The starting design is an 82-residue minibinder that sits against a Zn-ribbon domain-containing OB-fold protein from a Chloroflexota bacterium. Its third strand pairs with a target strand, while its first and second helices cover the neighboring surface. All structures and binding effects described here are computed; none comes from a laboratory measurement.

Target sequence, possibly one domain of the protein: MENYSMNSNDFFKALEDGALIGSRCLDCGTMAVPQRQICSKCLSSKSKIVHYSGNGSLSAFTVISVPSMWMSEVGYNGKNPYCVGVVALDEGPKISAQILDMDISMPENIQIGTKLTMTTVSHGEDGNRKIHLAFKPV

Starting binder: QEFELYIYDDDAWLNQGQAADPDEQEIVDLIKSSKDLRQALKSGSSENAIFKSESGRLYSASVEKIRDKDGKPIYKIRFREN

Predicted complex (target, then binder):
């Protein structure tokens, strides 16, 4: 298991390794994602890296699309909807990420509590990959 | 139900105090946590933004770019329960 630091780049390094990391405060036990050196609850600087399973549930979401009539007037030819959700990790912390592989055309049908698992989206060329955390239904 | 929040171009927030409504606080937290969401709201695509809270309630969002008392651009985001 790789040693990861509280440096923000290590969150993304962990994603490249297939891991989702955070931190736990050694003084109050508060867990965070991404990892934080300073505990958000008690302000202790005593935090330790932890690994999360990558599993969770959908706690909240938004679906954003561009109105097609307005887009037609400015030269766009359709909608580009996407979904950002708050994922409640099984271990307790919540994190926002894009939600993939869901039918977002009818948001009223998307159920809070939907079981999710982590995935990644990467874009890159020859050594300049950018990796992003995402989630998808189990 | 209906509530509003305000975001500057540089993502600074107007002090809104603490939200009494759990749905409002959840939506605020989601927007604070996602730069992509903030950019999408600011781009004018937010007319079709739908939020669903942990309570299961749906909210429609509207965004208006206005100016604060000093003339600085700011985005007013109003949420209305469907």
């Amino acid at each position: 298991m790789e040693n990861y630091s509280m440096n923000s780049n290590d969150f993304f390094k962990a994603l490249e390794d297939g891991a989702l990391i955070g931190s736990r405060c050694l003084d109050c036990g508060t867990m965070a994602v991404p990892q934080r050196q300073i505990c958000s609850k008690c302000l202790s600087s005593k935090s330790k890296i932890v690994h999360y399973s990558g599993n969770g549930s959908l706690s909240a979401f938004t679906v954003i699309s561009v109105p097609s009539m307005w887009m037609s007037e400015v030269g766009y030819n359709g909608k580009n909807p996407y979904c950002v959700g708050v994922v409640a990790l099984d271990e307790g912390p919540k994190i926002s990420a894009q939600i993939l592989d869901m039918d977002i055309s009818m948001p009223e049908n998307i159920q809070i509590g939907t079981k999710l698992t982590m995935t990644t989206v990467s874009h890159g060329e020859d050594g300049n990959r950018k990796i992003h955390l995402a989630f998808k239904p189990v | 139900q209906e509530f509003e929040l305000y975001i500057y171009d540089d993502d600074a927030w107007l002090n809104q105090g603490q939200a009494a409504d759990p749905d409002e606080q959840e939506i605020v937290d989601l927007i604070k946590s996602s730069k992509d969401l903030r950019q999408a709201l600011k781009s004018g695509s937010s007319e079709n933004a739908i939020f669903k809270s942990e309570s299961g309630r749906l909210y429609s969002a509207s965004v208006e770019k206005i100016r604060d008392k000093d003339g600085k651009p700011i985005y007013k985001i109003r949420f209305r329960e469907n």

Along the paired strands, binder I50, K52 and E54 form backbone hydrogen bonds with target V63, F61 and S59, respectively, and E54 adds a salt bridge to target K94. From the helices, binder L30 rests on target F61, T62 and V86, while binder L37 and A40 meet target I64. Each variant is compared with its parent, the best design so far, and every swap is in the binder.

## Variant 1: L37Y, A40F, A49L

Together, L37Y, A40F and A49L are predicted to impair binding. In the parent, L37 lies against target T62 and I64, A40 against target I64 and Y82, and loop residue A49 just grazes the target strand. All three replacements are bulkier, so crowding is plausible, but the variant cannot be placed reliably and no single swap can be blamed.

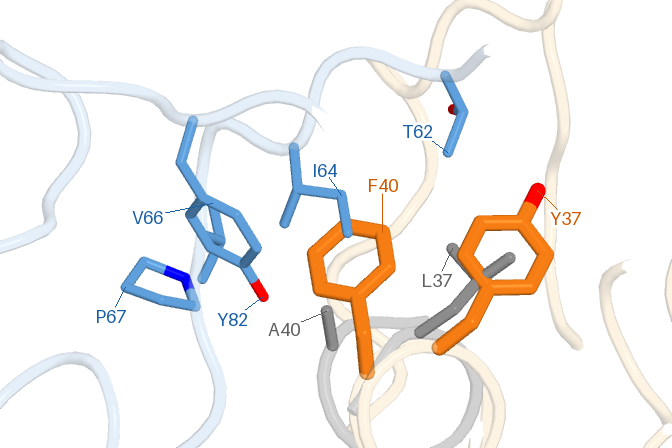
A40F and L37Y near target T62, I64 and Y82, with old side chains gray, new ones orange and target residues blue. The close-ups each come from a single predicted structure, whose polar contacts are dashed; a bond that most other predictions lack is treated as absent in the text.

## Variant 2: E26V, L41V

Pairing E26V with L41V is predicted to diminish binding. The parent's E26, in the first helix, contacts target A60, and its L41, in the second, brushes target I64. Valine branches close to the backbone and generally suits helices poorly, which may contribute, although the variant's position is too uncertain to reveal new contacts.

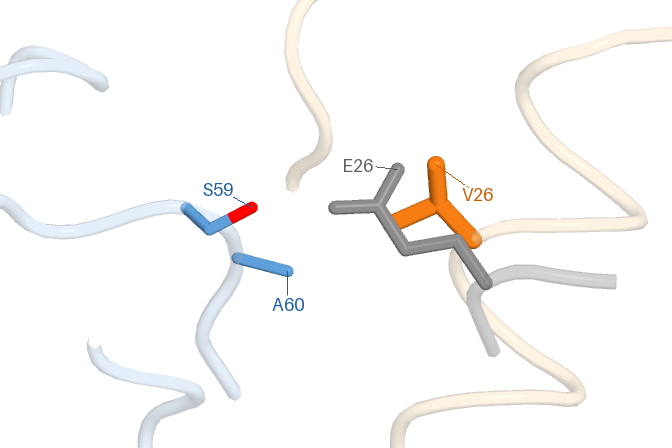
E26V beside target S59 and A60.

## Variant 3: L37M

L37M alone is predicted to impair binding. Methionine is also hydrophobic, but it is longer and more flexible than leucine. No dependable bound arrangement emerges, so it is only an inference that leucine's shape fits better against target T62 and I64.

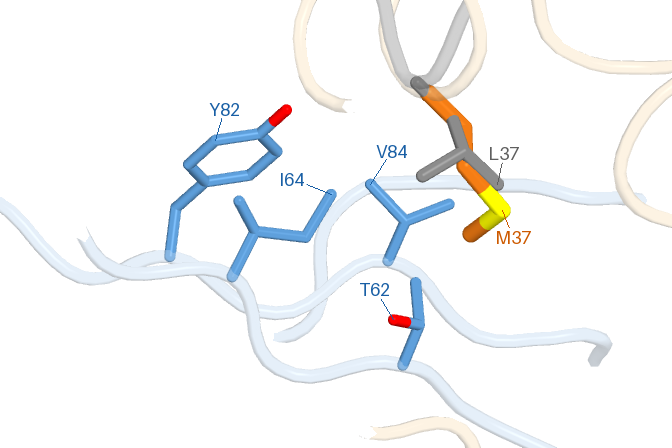
L37M laid onto the parent's pose, with target T62, I64, Y82 and V84.

## Variant 4: A49V

The loop swap A49V is predicted to diminish binding, leaving the starting design as the parent. Alanine here only skims target T62, V63 and I64, and valine's contacts cannot be assigned with confidence. A branched side chain may sit awkwardly just ahead of the binder's pairing strand.

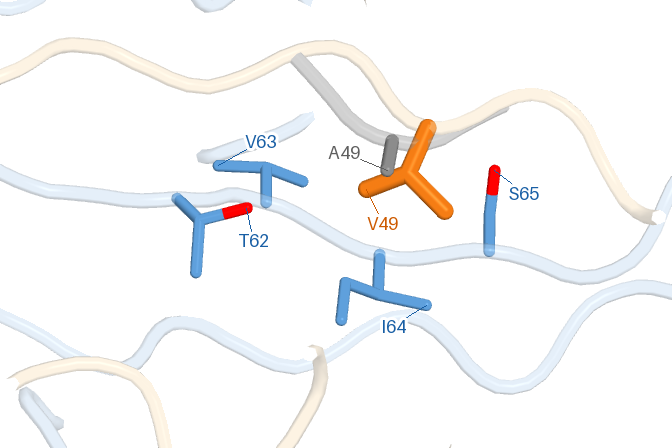
A49V superimposed on the parent's pose, alongside target T62, V63, I64 and S65.

## Variant 5: W13V, L30F, A49P

The combination of W13V, L30F and A49P is predicted to boost binding greatly, and all three swaps pass into the new parent. In the first helix, F30 keeps leucine's contacts with target F61, T62 and V86 and extends to target A60, V84 and G85. A broad aromatic ring seems well suited to this largely nonpolar patch.

P49 lightly touches target T62 and V63 and may stiffen the binder's loop, while position 13, in the second strand, has no lasting target contact before or after. Elsewhere, binder D36 gains hydrogen bonds to target S68 and Y82, and binder A40 trades target Y82 for P67. Binder N48 and I50 lose their packing against target S65 and P107, respectively. F30 offers the most visible explanation, but its contribution is not isolated.

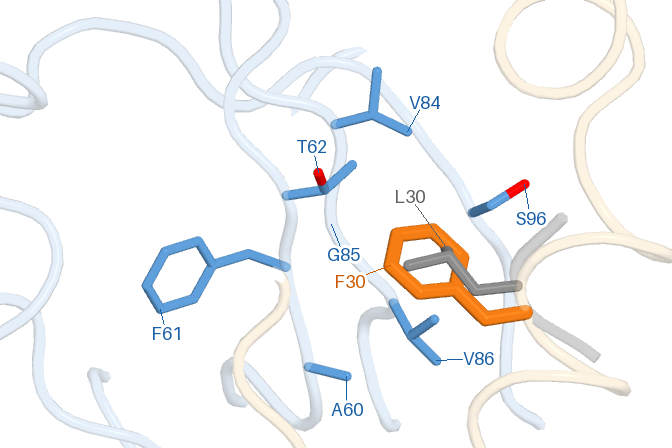
L30F among target A60, F61, T62, V84, G85 and V86.

## Variant 6: A40P, L58G

Introducing A40P and L58G is predicted to impair binding severely. P40 retains target I64 but loses target P67, and G58, in the fourth strand, gives up leucine's contact with target E108. Binder D36 also exchanges its hydrogen bonds to target S68 and Y82 for a backbone bond to Y82. Proline can distort a helix and glycine can loosen a strand, so either swap could be responsible.

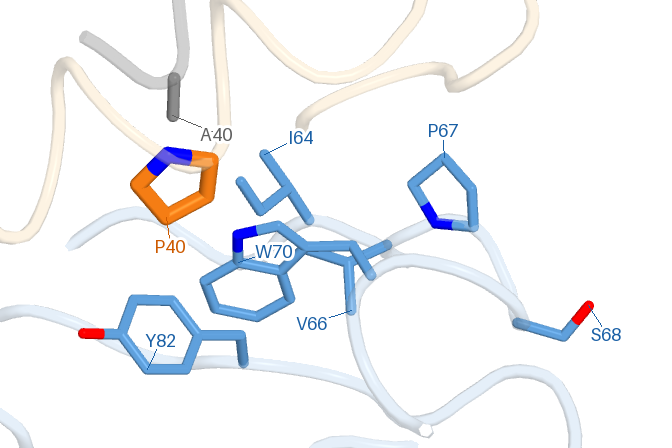
A40P with target I64, P67, S68 and Y82.

## Variant 7: S43R

S43R is predicted to improve binding and is carried forward. Serine at this second-helix position scarcely reaches target P67 and S68. Arginine hydrogen-bonds to the backbone of both and lies along target S68 and M69, while binder D36 gains packing against target Y82. The likely advantage is reach: a long side chain brings hydrogen-bond donors to a target loop that serine can hardly engage.

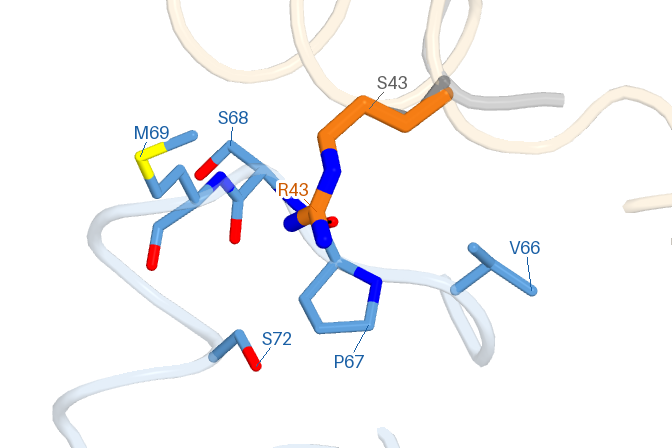
S43R beside target P67, S68 and M69.

## Variant 8: D36N, A40V

D36N with A40V is predicted to diminish binding sharply. N36 still hydrogen-bonds to target S68 and Y82 but no longer nestles against that tyrosine. V40 adds target S68 to alanine's contacts, yet binder L37 loses target I64 and binder R43 loses its bond to the target S68 backbone. Valine's bulk may nudge the second helix out of place, though removing aspartate's charge could also matter.

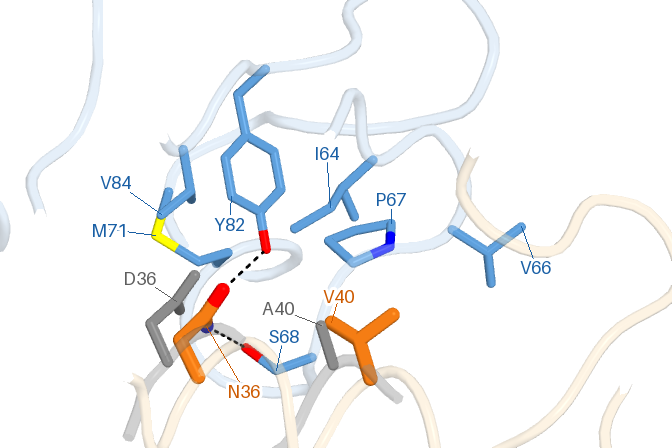
A40V and D36N among target I64, P67, S68 and Y82.

## Variant 9: I50L, S53V

The third-strand swaps I50L and S53V are predicted to boost binding, and both join the parent. The contacts do not explain why. L50 keeps a backbone hydrogen bond to target T62 but loses the one to target V63, along with a contact to target P107 that I50 had regained. V53, like serine, only grazes target S59, A60 and I112. Valine's preference for strands might help, but neither swap is tested alone.

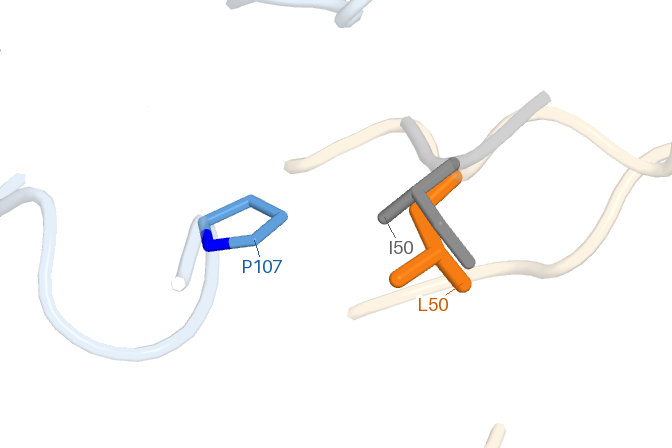
I50L near target P107.

## Variant 10: D10N, A40S, S46G

With D10N, A40S and S46G, predicted binding is about the same, so the parent stays. Binder loop positions 10 and 46 make no steady contact in either form. S40 keeps target I64 and replaces the contact with target P67 by a hydrogen bond to the target V66 backbone. Binder Q39 settles against target S68, while binder R43 loses its bond to that residue's backbone and its contact with target M69. The gains and losses may cancel.

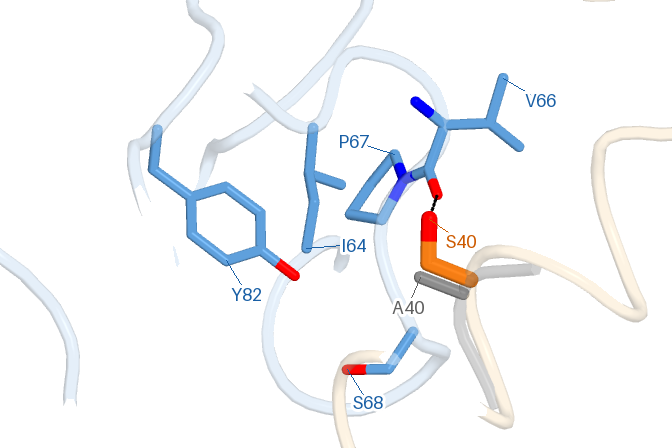
A40S with target I64, V66, P67 and S68.

## Variant 11: Q39E

Q39E is predicted to leave binding essentially unchanged and is not kept. Glutamine and glutamate alike merely brush target S68 from the second helix, so the added negative charge appears to find little to attract or repel.

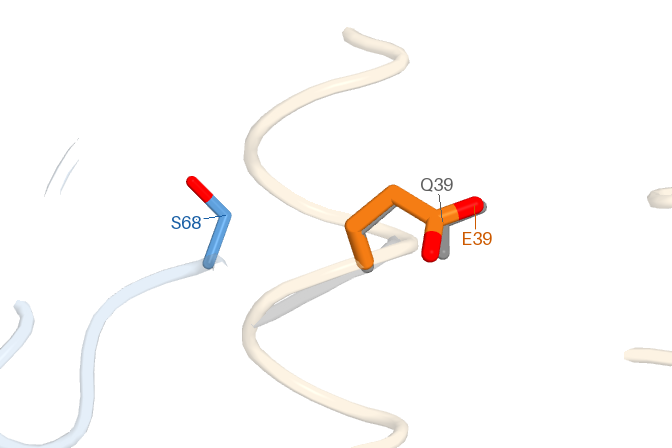
Q39E next to target S68.

## Variant 12: Q18K, G44S, I66E

Swapping in Q18K, G44S and I66E has little predicted effect on binding, and the parent stands. Binder positions 18, in a loop, and 66, in the fourth strand, have no persistent target partner, and loop position 44 skims target V66 as either residue. Binder R43 loses its bond to the target S68 backbone and its contact with target M69, apparently at little cost.

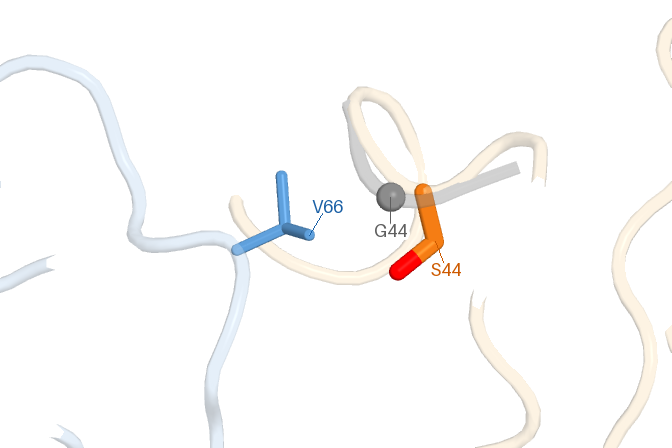
G44S near target V66.

## Variant 13: D10N, A40S, G44S

Binding is predicted to hold steady with D10N, A40S and G44S, and none is adopted. S40 again exchanges packing against target P67 for a bond to the target V66 backbone, and binder R43 sheds the same contacts as in the previous variant. N10 remains unengaged and S44 stays marginal, suggesting that these loop swaps offer the interface little.

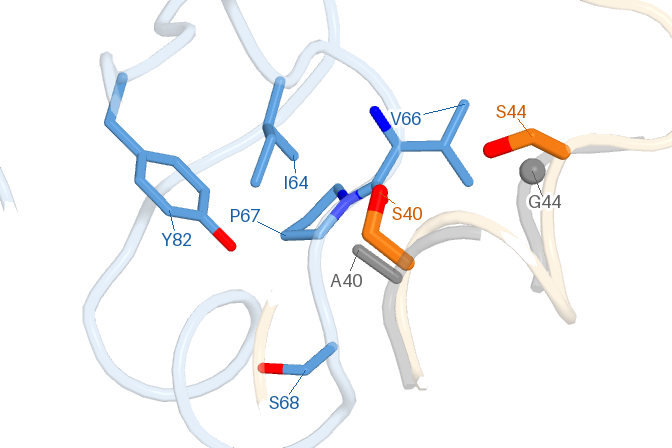
A40S and G44S alongside target I64, V66, P67 and S68.

## Variant 14: E26D, F30W, E54Q

Taken together, E26D, F30W and E54Q are predicted to impair binding greatly. The shorter D26 loses a faint contact with target S59 and A60. W30 covers the same patch as phenylalanine and hydrogen-bonds to target S96, but binder S33 loses its own bonds to that serine. Q54, in a loop, keeps its backbone pairing and forms hydrogen bonds to target S59 and K94, but forfeits the salt bridge. The lost charge pair and the larger ring are both plausible causes; new hydrogen bonds need not repay what they displace.

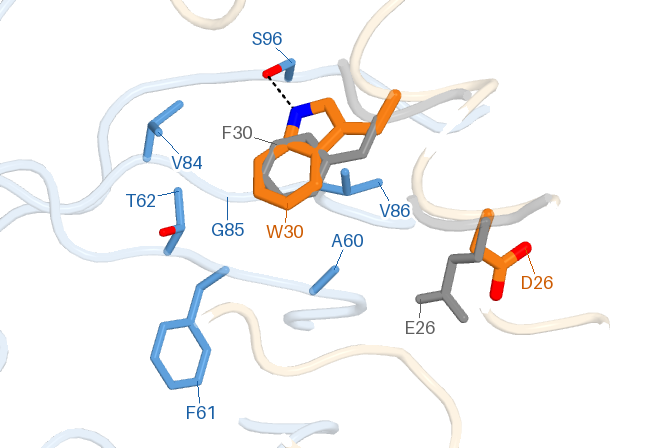
F30W and E26D with target A60, F61, T62, V86 and S96.

## Variant 15: A40S

On its own, A40S is predicted to make no appreciable difference to binding, so alanine remains. Serine again keeps target I64, loses target P67 and bonds to the target V66 backbone. Binder Q39 gains contact with target S68 and binder R43 bonds to target S72, while R43 leaves target M69 and binder E47 leaves target V66. Serine seems small enough to fit, with no net reward for its hydroxyl.

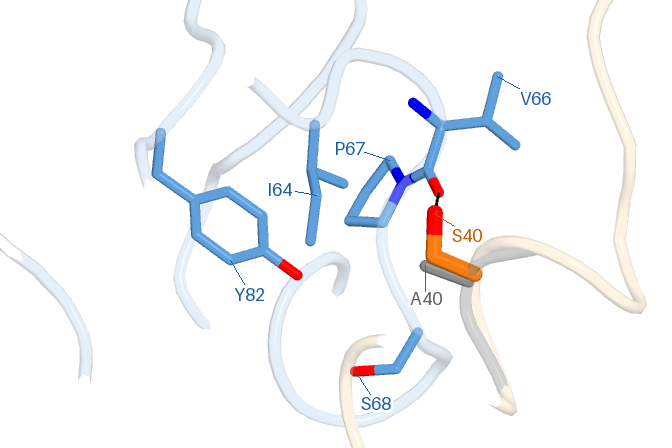
A40S among target I64, V66, P67, S68 and Y82.

## Variant 16: Y6A, G44S

Y6A plus G44S leaves predicted binding about level, and the parent is retained. Position 6, in the binder's first strand, has no stable target contact as tyrosine or alanine, and S44 touches target V66 as lightly as glycine does. An interface so little altered is consistent with the outcome.

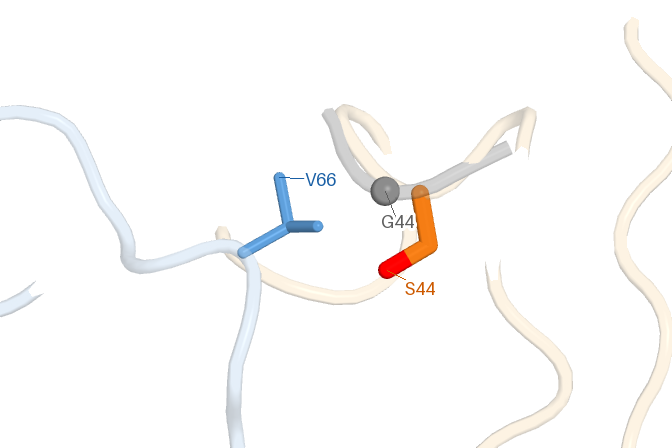
G44S beside target V66.

## What this target wants from a binder

The best design overall is variant 9, which carries W13V, L30F, S43R, A49P, I50L and S53V. It is predicted to bind far better than the starting design, and its interface is modelled with confidence.

Final binder: QEFELYIYDDDAVLNQGQAADPDEQEIVDFIKSSKDLRQALKRGSSENPLFKVESGRLYSASVEKIRDKDGKPIYKIRFREN

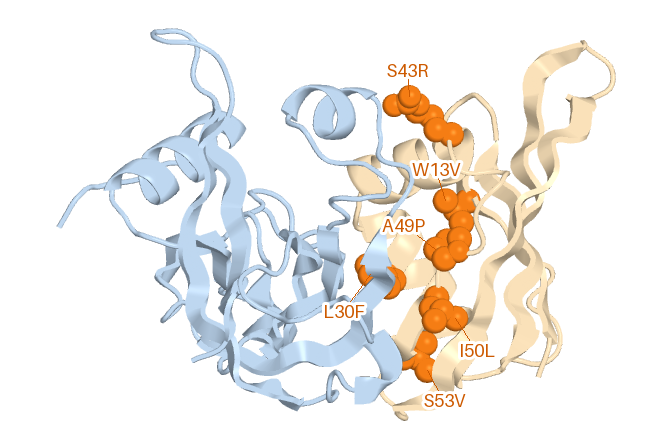
The final complex, with the target pale blue, the binder pale orange and side chains that differ from the start as orange spheres.

The predictions favor a binder that pairs its backbone with target S59, F61 and T62 through binder E54, K52 and L50. Around this pairing, binder F51 rests on target T62, binder K52 on target F61 and I112, and binder L58 on target E108, while the negative charge of E54 meets target K94. Leucine at binder position 50 and valine at 53 are favored as a pair, and proline at 49 as part of a combination.

In the binder's helices, the favored pattern is phenylalanine at 30 over the nonpolar patch, serine at 33 bonding to target S96, aspartate at 36 bonding to target S68 and Y82, and leucine at 37 against target T62 and I64. Binder position 40 suits a small residue, alanine or serine, and position 43 an arginine that reaches the target loop's backbone.

The predictions argue directly against methionine at binder position 37 and valine at 49. Less certainly, because these swaps come in groups, they discourage bulk or proline at 40, tryptophan at 30, glycine at 58 and loss of the negative charge at 36 or 54. Swaps tried at binder positions 6, 10, 18, 39, 44, 46 and 66 bring little predicted change in binding.